Q: The target is a CBF/NF-Y/archaeal histone domain-containing transcription factor from Glycine subgenus Soja, or possibly one domain of it: MLPQEQDRFLPIVNVSHIMKKVMPANAKILKYFINFITGEASNKCQREKRKTINGDDLLWVMTTLGFEDYVEPLKGYL

The starting binder is an antibody Fv: VH: QVQLQESGPGLVEPSGTLSLTCAVSGGSITLFTLWTWVRQTPGTGLEWIGEIFNEERIDYNPSLKSRVTISVDKSKNQFSLKLSSVIAADTAAYYCARLDLKSKFKEYWGQGTLVTVSS VL: DIQMTQSPSSLSASVGDRVSITCRASQNIDDDLNWYQQKPGKAPKLLINAANTLQSGVPSRVSGSGSGTDFTLTISSLQSEDFATYYCQQVYSDSYTFGQGTKVEIK

Modelled complex:
Amino acid sequence: MLPQEQDRFLPIVNVSHIMKKVMPANAKILKYFINFITGEASNKCQREKRKTINGDDLLWVMTTLGFEDYVEPLKGYL
Amino acid sequence: QVQLQESGPGLVEPSGTLSLTCAVSGGSITLFTLWTWVRQTPGTGLEWIGEIFNEERIDYNPSLKSRVTISVDKSKNQFSLKLSSVIAADTAAYYCARLDLKSKFKEYWGQGTLVTVSS
Amino acid sequence: DIQMTQSPSSLSASVGDRVSITCRASQNIDDDLNWYQQKPGKAPKLLINAANTLQSGVPSRVSGSGSGTDFTLTISSLQSEDFATYYCQQVYSDSYTFGQGTKVEIK
Repeated sequence: MLPQEQDRFLPIVNVSHIMKKVMPANAKILKYFINFITGEASNKCQREKRKTINGDDLLWVMTTLGFEDYVEPLKGYL
Repeated sequence: QVQLQESGPGLVEPSGTLSLTCAVSGGSITLFTLWTWVRQTPGTGLEWIGEIFNEERIDYNPSLKSRVTISVDKSKNQFSLKLSSVIAADTAAYYCARLDLKSKFKEYWGQGTLVTVSS
Repeated sequence: DIQMTQSPSSLSASVGDRVSITCRASQNIDDDLNWYQQKPGKAPKLLINAANTLQSGVPSRVSGSGSGTDFTLTISSLQSEDFATYYCQQVYSDSYTFGQGTKVEIK
């Protein structure tokens, strides 16, 4: 089952604010981290032949990379 | 459990190159870790030298940027600092530090190593 | 560079005292402010990041507050292990800078 293309779209600036609530790194490190996970989510999206990443793509990438402790708290904001 | 140890020559001649290595034990150099060099003198206090994040993003203190190189060697589990064209003001205790984003931001420091630039 | 000004530069206190250390940034740094503790002969130890987030293992008597330019580290009831030098650090700009330190001494 493919996720809907526009379901749960999040601009990067909103992801940064939400991420800081669960991961209190400085803005530079958060920006780099978010760009990395967004890039991985985009690769996942392209492999699934979808045009737009969503919040579930980001959470999947975080789980896959070993950040599962942050996934449940982050869901409350997405 | 993660331990960091700085090593290198304790005495460097003026205009020479300060070269330090931070050896990591009890863990490995991985993605999403931040590696930092900091130095300290009684006169100037703590000074951030630079950092490398995720093995690829390097940032340097602008006041040192023309003279400083930071690198990671994963095969040796080592994090390195080189500071060229040293002067007396570069005499300091040098510390390496590690922060892992996955480990609740626990920050580990080496014990520090004193480097003296002979006058 | 963003200047970080700590005050006082030193203070004397007794066990059980409430102590506060201030840190002022020369410009807005949002909440990108760390607090470190350092004892003689030891590396600095991170106590607080993001102005008010305590590191694991730091006792609850230690707290941080503030945002923008004015920040405070508070120890609500000083213990013998709290006698040390404290540093703030901004991590907002491209050049992270520390305050010059506040030495907390036993009276």

Where do they meet?

A: All structures and binding outcomes here are computed predictions, not measurements. Numbering is sequential along each chain; H: and L: mark the binder's heavy and light chains, and unprefixed residues are the target's. The heavy chain covers helical residues Ile29, Tyr32, Phe33, Phe36 and Leu65, along with loop residue Phe67. Both chains meet Lys28 and the Met23–Asn26 loop, and the light chain reaches Lys20. Each variant is built on the template, the best design so far.

Q: Is the interaction likely to be reinforced by H:F32Y/H:F53K/L:D31E?

A: No, likely badly undermined. In the template, H:Phe32 rests on Phe33, Phe36, Leu65 and Phe67, H:Phe53 on Ile29 and Tyr32, and L:Asp31 pairs with Lys20. Adding polar groups to those hydrophobic contacts may be costly, but the variant has no reliable pose to show it.

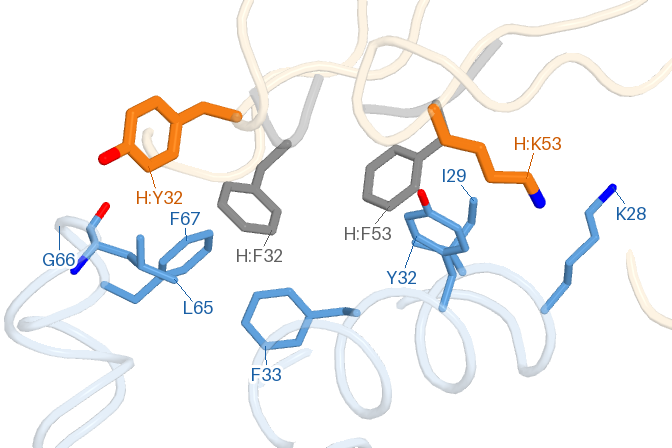
H:F32Y/H:F53K overlaid on the template's pose near Ile29, Tyr32, Phe33 and Phe67, with old side chains gray, new ones orange and target residues blue. Each close-up shows one of several predicted models, with close polar atoms joined by dashes; the text goes by what most predictions agree on, which may be fewer bonds.

Q: Is binding worse or better with H:D59Y/H:K102I/H:K104Q?

A: Much worse, by prediction. The substitutions remove H:Asp59's salt bridge to Lys28 and the H:Lys102 side chain that hydrogen-bonds to Leu65's backbone; H:Lys104 only grazes Tyr70. The new pose is too uncertain to say which matters.

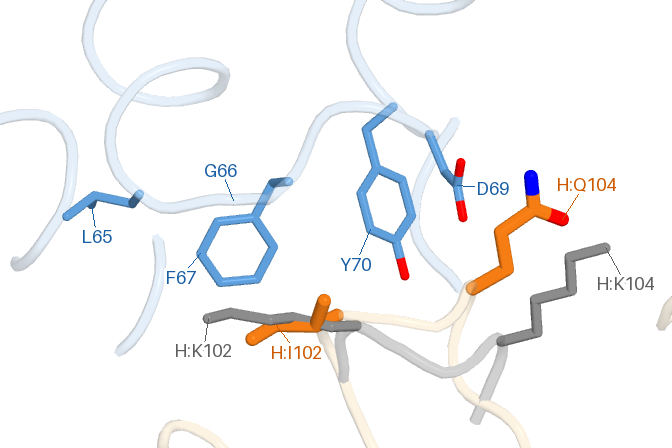
H:K102I/H:K104Q near Leu65, Phe67 and Tyr70.

Q: Does H:F53M/H:K102V/L:V91Y compromise binding?

A: Yes, it is predicted to. H:Met53 still covers Ile29 and Tyr32, but short H:Val102 loses the lysine's contacts with Leu65 and Phe67. Bulky L:Tyr91 gives up a backbone hydrogen bond to Asn26. The pose shifts, and H:Phe32 leaves Leu65 and Phe67.

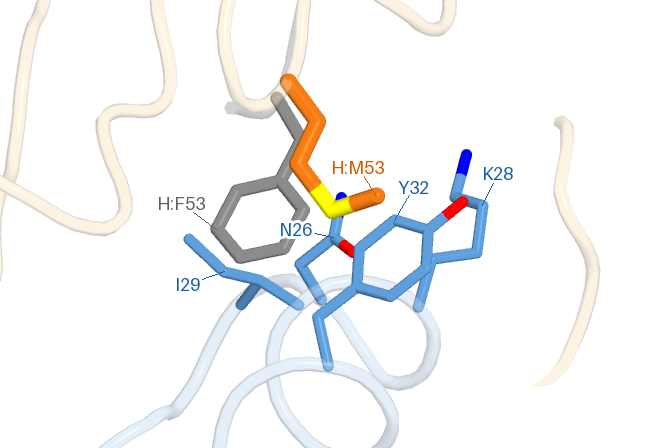
H:F53M near Lys28, Ile29 and Tyr32, with the template overlaid on the new pose.

Q: After H:F32Y/H:L34F/H:D59E, does the antibody bind more or less avidly?

A: Less avidly, the prediction suggests. H:Phe34 gains packing on Ile29 and Tyr32, but H:Phe53 loses Ile29 and H:Tyr32 loses Phe33. H:Glu59 keeps the charge yet trades the Lys28 salt bridge for a hydrogen bond to Tyr32, so length may matter there.

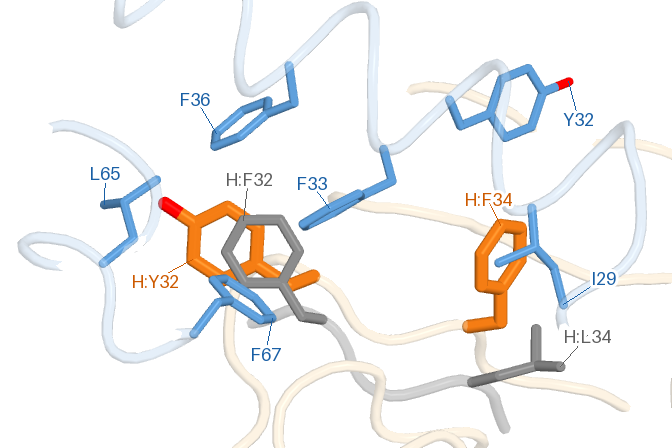
H:F32Y/H:L34F near Ile29, Tyr32, Phe33 and Phe36.

Q: Would dropping H:R57K/H:F105L/H:E107Q mean missing a better binder?

A: Yes, it is predicted to bind better, and becomes the template. H:Lys57 lies against Tyr32 as arginine did. H:Leu105, in CDR-H3, keeps Met23, Pro24 and Ala25 while releasing Tyr70, and position 107 has no lasting contact either way. These contacts don't explain the gain.

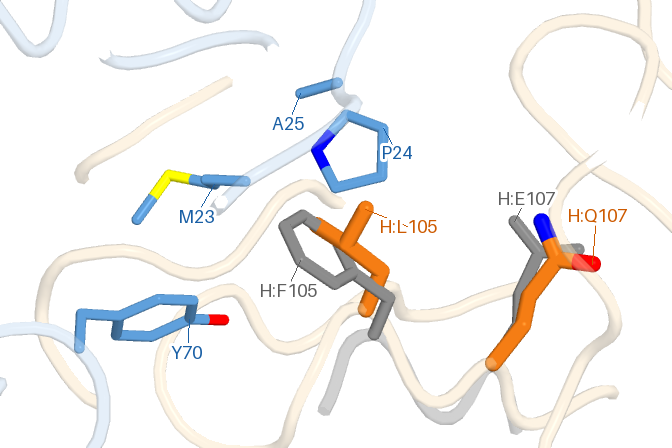
H:F105L/H:E107Q with Met23, Pro24, Ala25 and Tyr70.

Q: Is H:K57L/L:D31Y/L:V91I expected to keep, gain or lose binding?

A: Likely to lose it. H:Leu57 adds packing on Lys28 and Ile29, but L:Tyr31 forfeits the Lys20 salt bridge. L:Ile91 moves from Asn26 to Pro24 and Ala25, and L:Asn49 loses its bond to Pro24's backbone. The extra packing apparently cannot offset the polar losses.

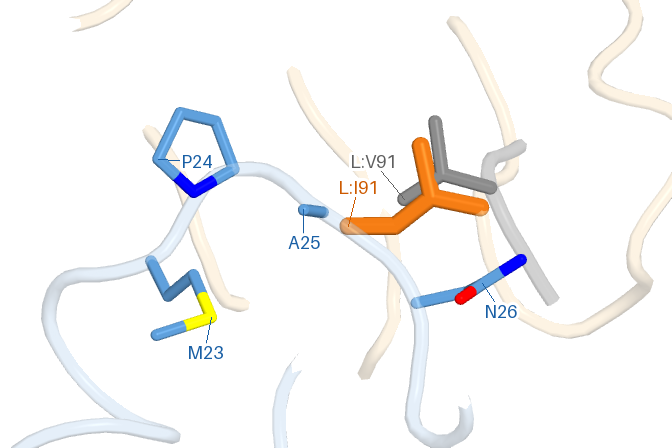
L:V91I near Pro24, Ala25 and Asn26, with the template overlaid on the new pose.

Q: Is the interaction likely to be reinforced by H:K57E/H:L105F/L:D32S?

A: No, likely greatly weakened. H:Glu57 and H:Phe105 keep their predecessors' partners, but little L:Ser32 loses the aspartate's Lys20 salt bridge and Asn26 packing. Other light-chain contacts with Pro24 and Asn26 also go, suggesting a looser hold on that loop.

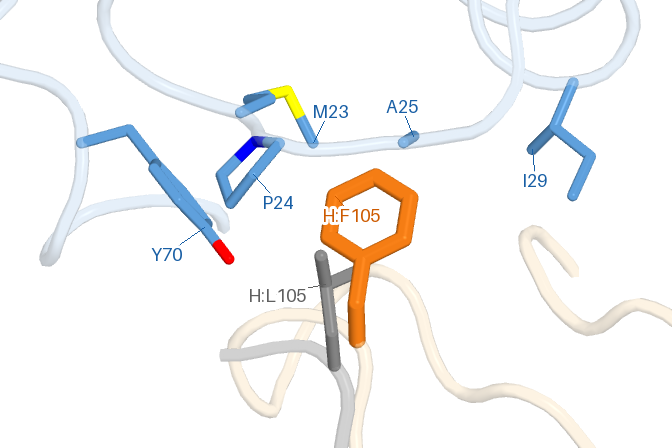
H:L105F near Met23, Pro24 and Ala25.

Q: Is binding worse or better with H:N54K/L:D32A/L:N49T?

A: Predicted to be worse. L:Thr49, in the framework, preserves the bond to Pro24's backbone. However, L:Ala32 reaches neither Lys20 nor Asn26, and H:Lys54 leaves Tyr32 to merely brush Phe36. H:Glu56 also loses its hydrogen bond to Tyr32.

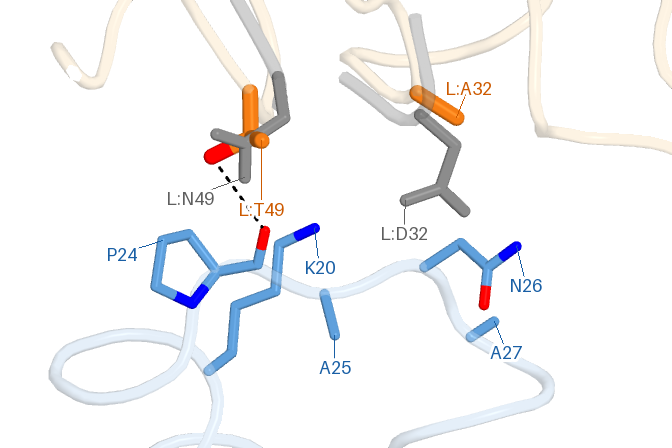
L:D32A/L:N49T near Lys20, Pro24 and Asn26.

Q: Does H:N54H/H:L101N/L:D32E compromise binding?

A: Yes, severely in the prediction, with no dependable pose. The template's H:Asn54 meets Tyr32, L:Asp32 pairs with Lys20, and H:Leu101 nestles among Met23, Ile29, Phe33 and Phe67. A polar amide plausibly suits that last, oily setting poorly.

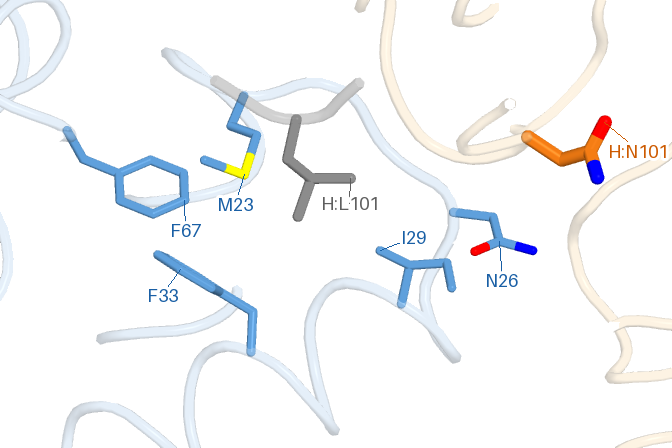
H:L101N overlaid on the template's pose near Met23, Ile29, Phe33 and Phe67.

Q: After H:F32L/H:L34F/H:L105D, is binding more or less avid?

A: Far less avid, as modelled. H:Leu32 falls short of Leu65, and H:Phe34 again adds Tyr32 while H:Phe53 loses Ile29. H:Asp105 keeps only a faint touch on Pro24, probably because a carboxylate is a poor match for the nonpolar Met23–Ala25 stretch.

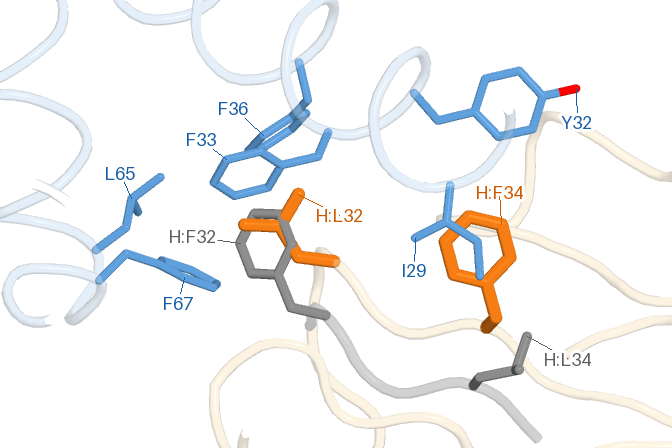
H:F32L/H:L34F near Ile29, Phe33, Leu65 and Phe67.

Q: Would dropping H:L34F/H:L105I/L:D32E mean missing a better binder?

A: No, predicted binding declines. L:Glu32 keeps the salt bridge and adds a bond to Ala27's backbone, but H:Ile105 misses Met23. With H:Phe34 present, H:Phe53 once more loses Ile29 and H:Glu56 its bond to Tyr32, hinting that the ring crowds CDR-H2.

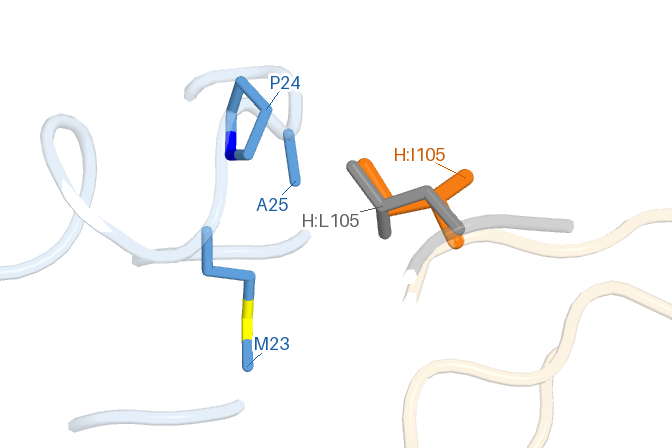
H:L105I near Met23, Pro24 and Ala25.

Q: Is H:F32V/L:V91N/L:Y96L expected to keep, gain or lose binding?

A: Likely to lose a great deal. L:Asn91 retains valine's contacts with Asn26, but the smaller H:Val32 misses Leu65. L:Leu96 has no hydroxyl and loses tyrosine's hydrogen bonds to Asn26 and Lys28. Either lost ring could contribute.

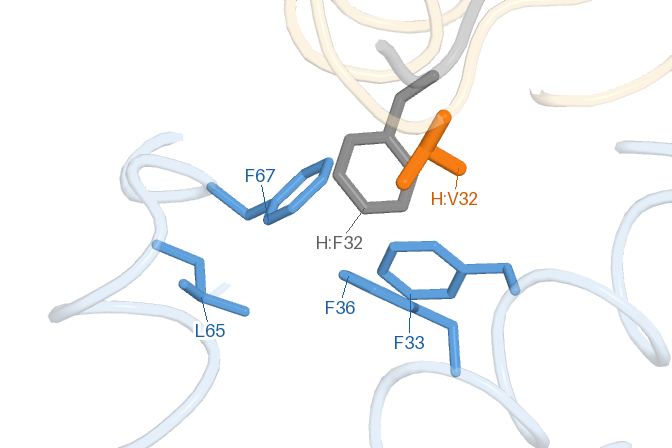
H:F32V near Phe33, Phe36, Leu65 and Phe67.

Q: Is the interaction likely to be reinforced by H:L34V/H:F53Y/L:D32Y?

A: Yes, likely reinforced, and this becomes the template. H:Val34 and H:Tyr53 keep the same partners. L:Tyr32 surrenders a salt bridge but spreads over Lys20, Asn26 and Ala27. L:Val91's backbone bond moves from Asn26 to Ala27, and L:Asp94's backbone bonds to Lys28 as L:Tyr96 lets go. Packing may be able to replace charge at light-chain position 32, though the substitutions share the credit.

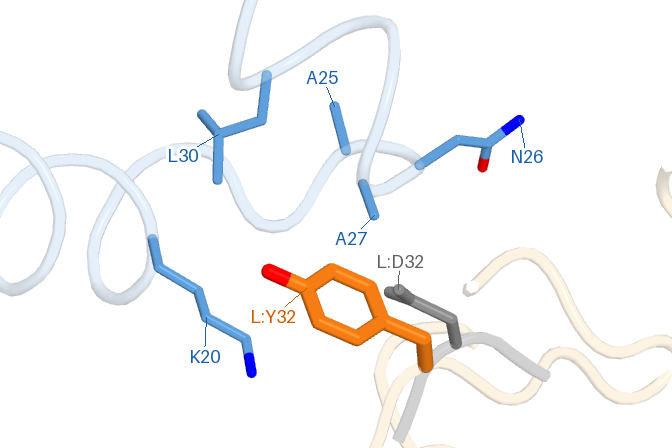
L:D32Y near Lys20, Asn26 and Ala27.

Q: Is binding worse or better with H:Y53F/H:K57F/H:L105F?

A: Worse, according to the prediction. H:Phe53 adds Phe33 to its partners, H:Phe57 stays on Tyr32, and H:Phe105 covers the same loop residues as leucine. The contacts offer no clear reason for the decline.

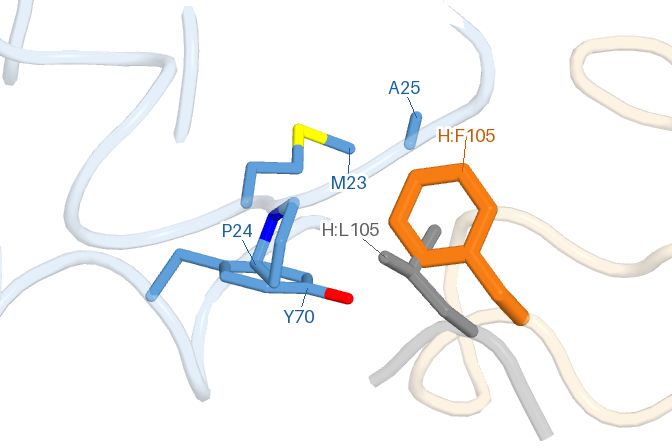
H:L105F near Met23, Pro24, Ala25 and Tyr70.

Q: Does H:F32Y/H:Y53F/H:D59E compromise binding?

A: Yes, it is expected to. Both aromatic swaps preserve their packing. H:Glu59 still touches Lys28 but loses aspartate's salt bridge to it and hydrogen bond to Tyr32, again suggesting that the shorter acid fits better.

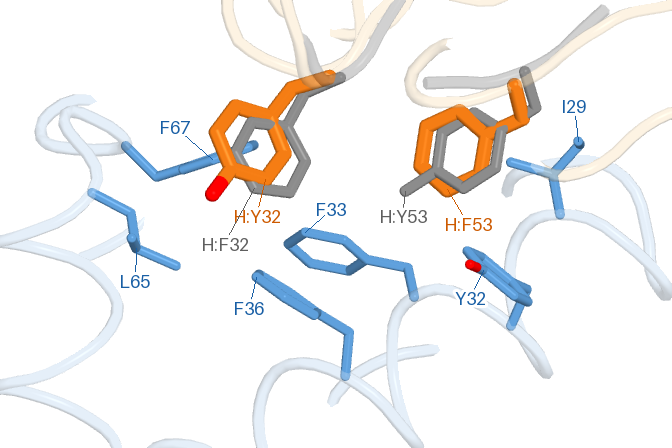
H:F32Y/H:Y53F near Ile29, Tyr32, Phe33 and Phe36.

Q: After H:L101A/L:Y32I/L:V91W, is binding more or less avid?

A: Much less avid, by prediction. H:Ala101 keeps its backbone bond to Tyr70 but cannot reach Met23 or Ile29, and L:Ile32 retains only Asn26. L:Trp91 gains Ala25 and Ile29 but loses the Ala27 bond, while L:Asp31 parts from Lys20. Bulk in one place seemingly fails to make up for gaps elsewhere.

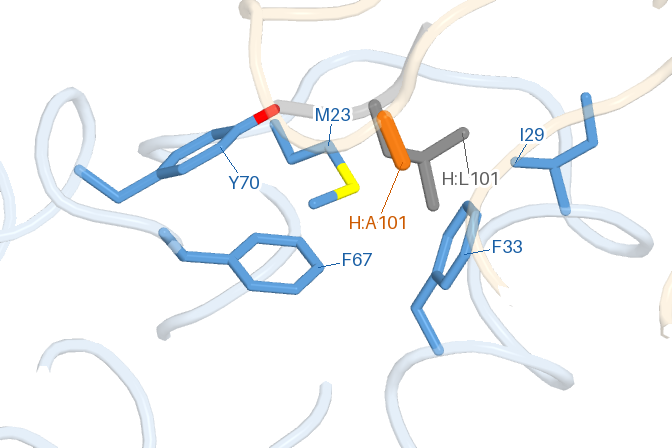
H:L101A near Met23, Ile29, Phe33 and Phe67.

Q: Would dropping H:W35L/H:K104R/L:Q55R mean missing a better binder?

A: Yes, it is predicted to bind better, and is carried forward. H:Arg104 keeps lysine's contacts with Asp69 and Tyr70 and adds hydrogen bonds to the backbones of Val22 and Asp69, as its multi-donor guanidinium allows. H:Leu101 meanwhile loses Met23 and Phe33. The other two positions stay clear of the target, so H:Arg104 is the plausible contributor, though indirect effects remain possible.

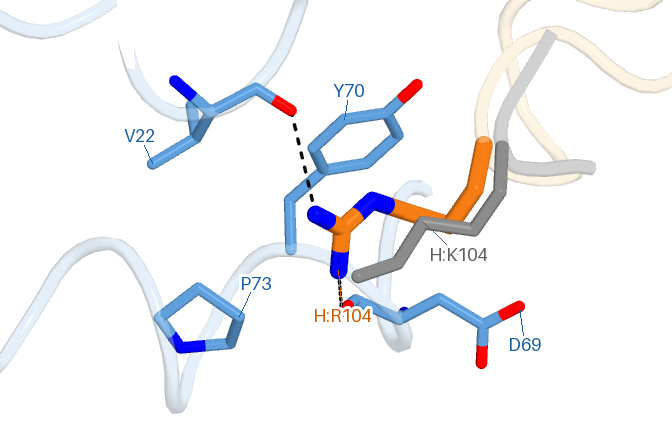
H:K104R near Val22, Asp69 and Tyr70.

Q: Which design is best overall?

A: That last variant, which has a confidently modelled interface and is predicted to bind far better than the start. It carries H:L34V/H:W35L/H:F53Y/H:R57K/H:K104R/H:F105L/H:E107Q and L:D32Y/L:Q55R.

Its sequence: VH: QVQLQESGPGLVEPSGTLSLTCAVSGGSITLFTVLTWVRQTPGTGLEWIGEIYNEEKIDYNPSLKSRVTISVDKSKNQFSLKLSSVIAADTAAYYCARLDLKSRLKQYWGQGTLVTVSS VL: DIQMTQSPSSLSASVGDRVSITCRASQNIDDYLNWYQQKPGKAPKLLINAANTLRSGVPSRVSGSGSGTDFTLTISSLQSEDFATYYCQQVYSDSYTFGQGTKVEIK

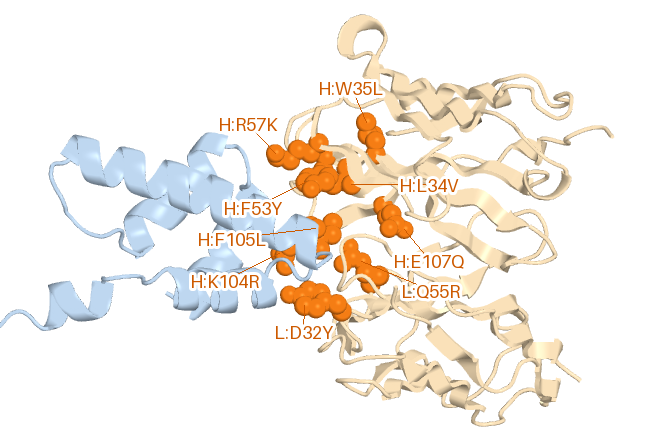
The final complex, with the target pale blue, the binder pale orange and side chains that differ from the start as orange spheres.

Q: What does this target want from a binder?

A: Substitutions came in groups, so individual preferences are inferred. The predictions favor hydrophobic cover: H:Phe32 on Phe33, Phe36, Leu65 and Phe67, H:Leu101 on Ile29 and Phe67, and H:Leu105 on Met23–Ala25. They favor compact H:Val34 and aromatic H:Tyr53 at Ile29, and L:Tyr32 across Lys20, Asn26 and Ala27.

Around these, they favor acids facing the lysines, with H:Glu51 and H:Asp59 at Lys28 and L:Asp31 at Lys20. Long donors, H:Lys102 and H:Arg104, reach the target's backbone, while L:Val91 and L:Tyr96 hold Asn26.

They argue against shrinking or adding polarity to heavy-chain positions 32 and 101, placing a charge at 105, enlarging 34 or lengthening the acid at 59. On the light chain, they disfavor very small residues at 32 and bulky ones at 91.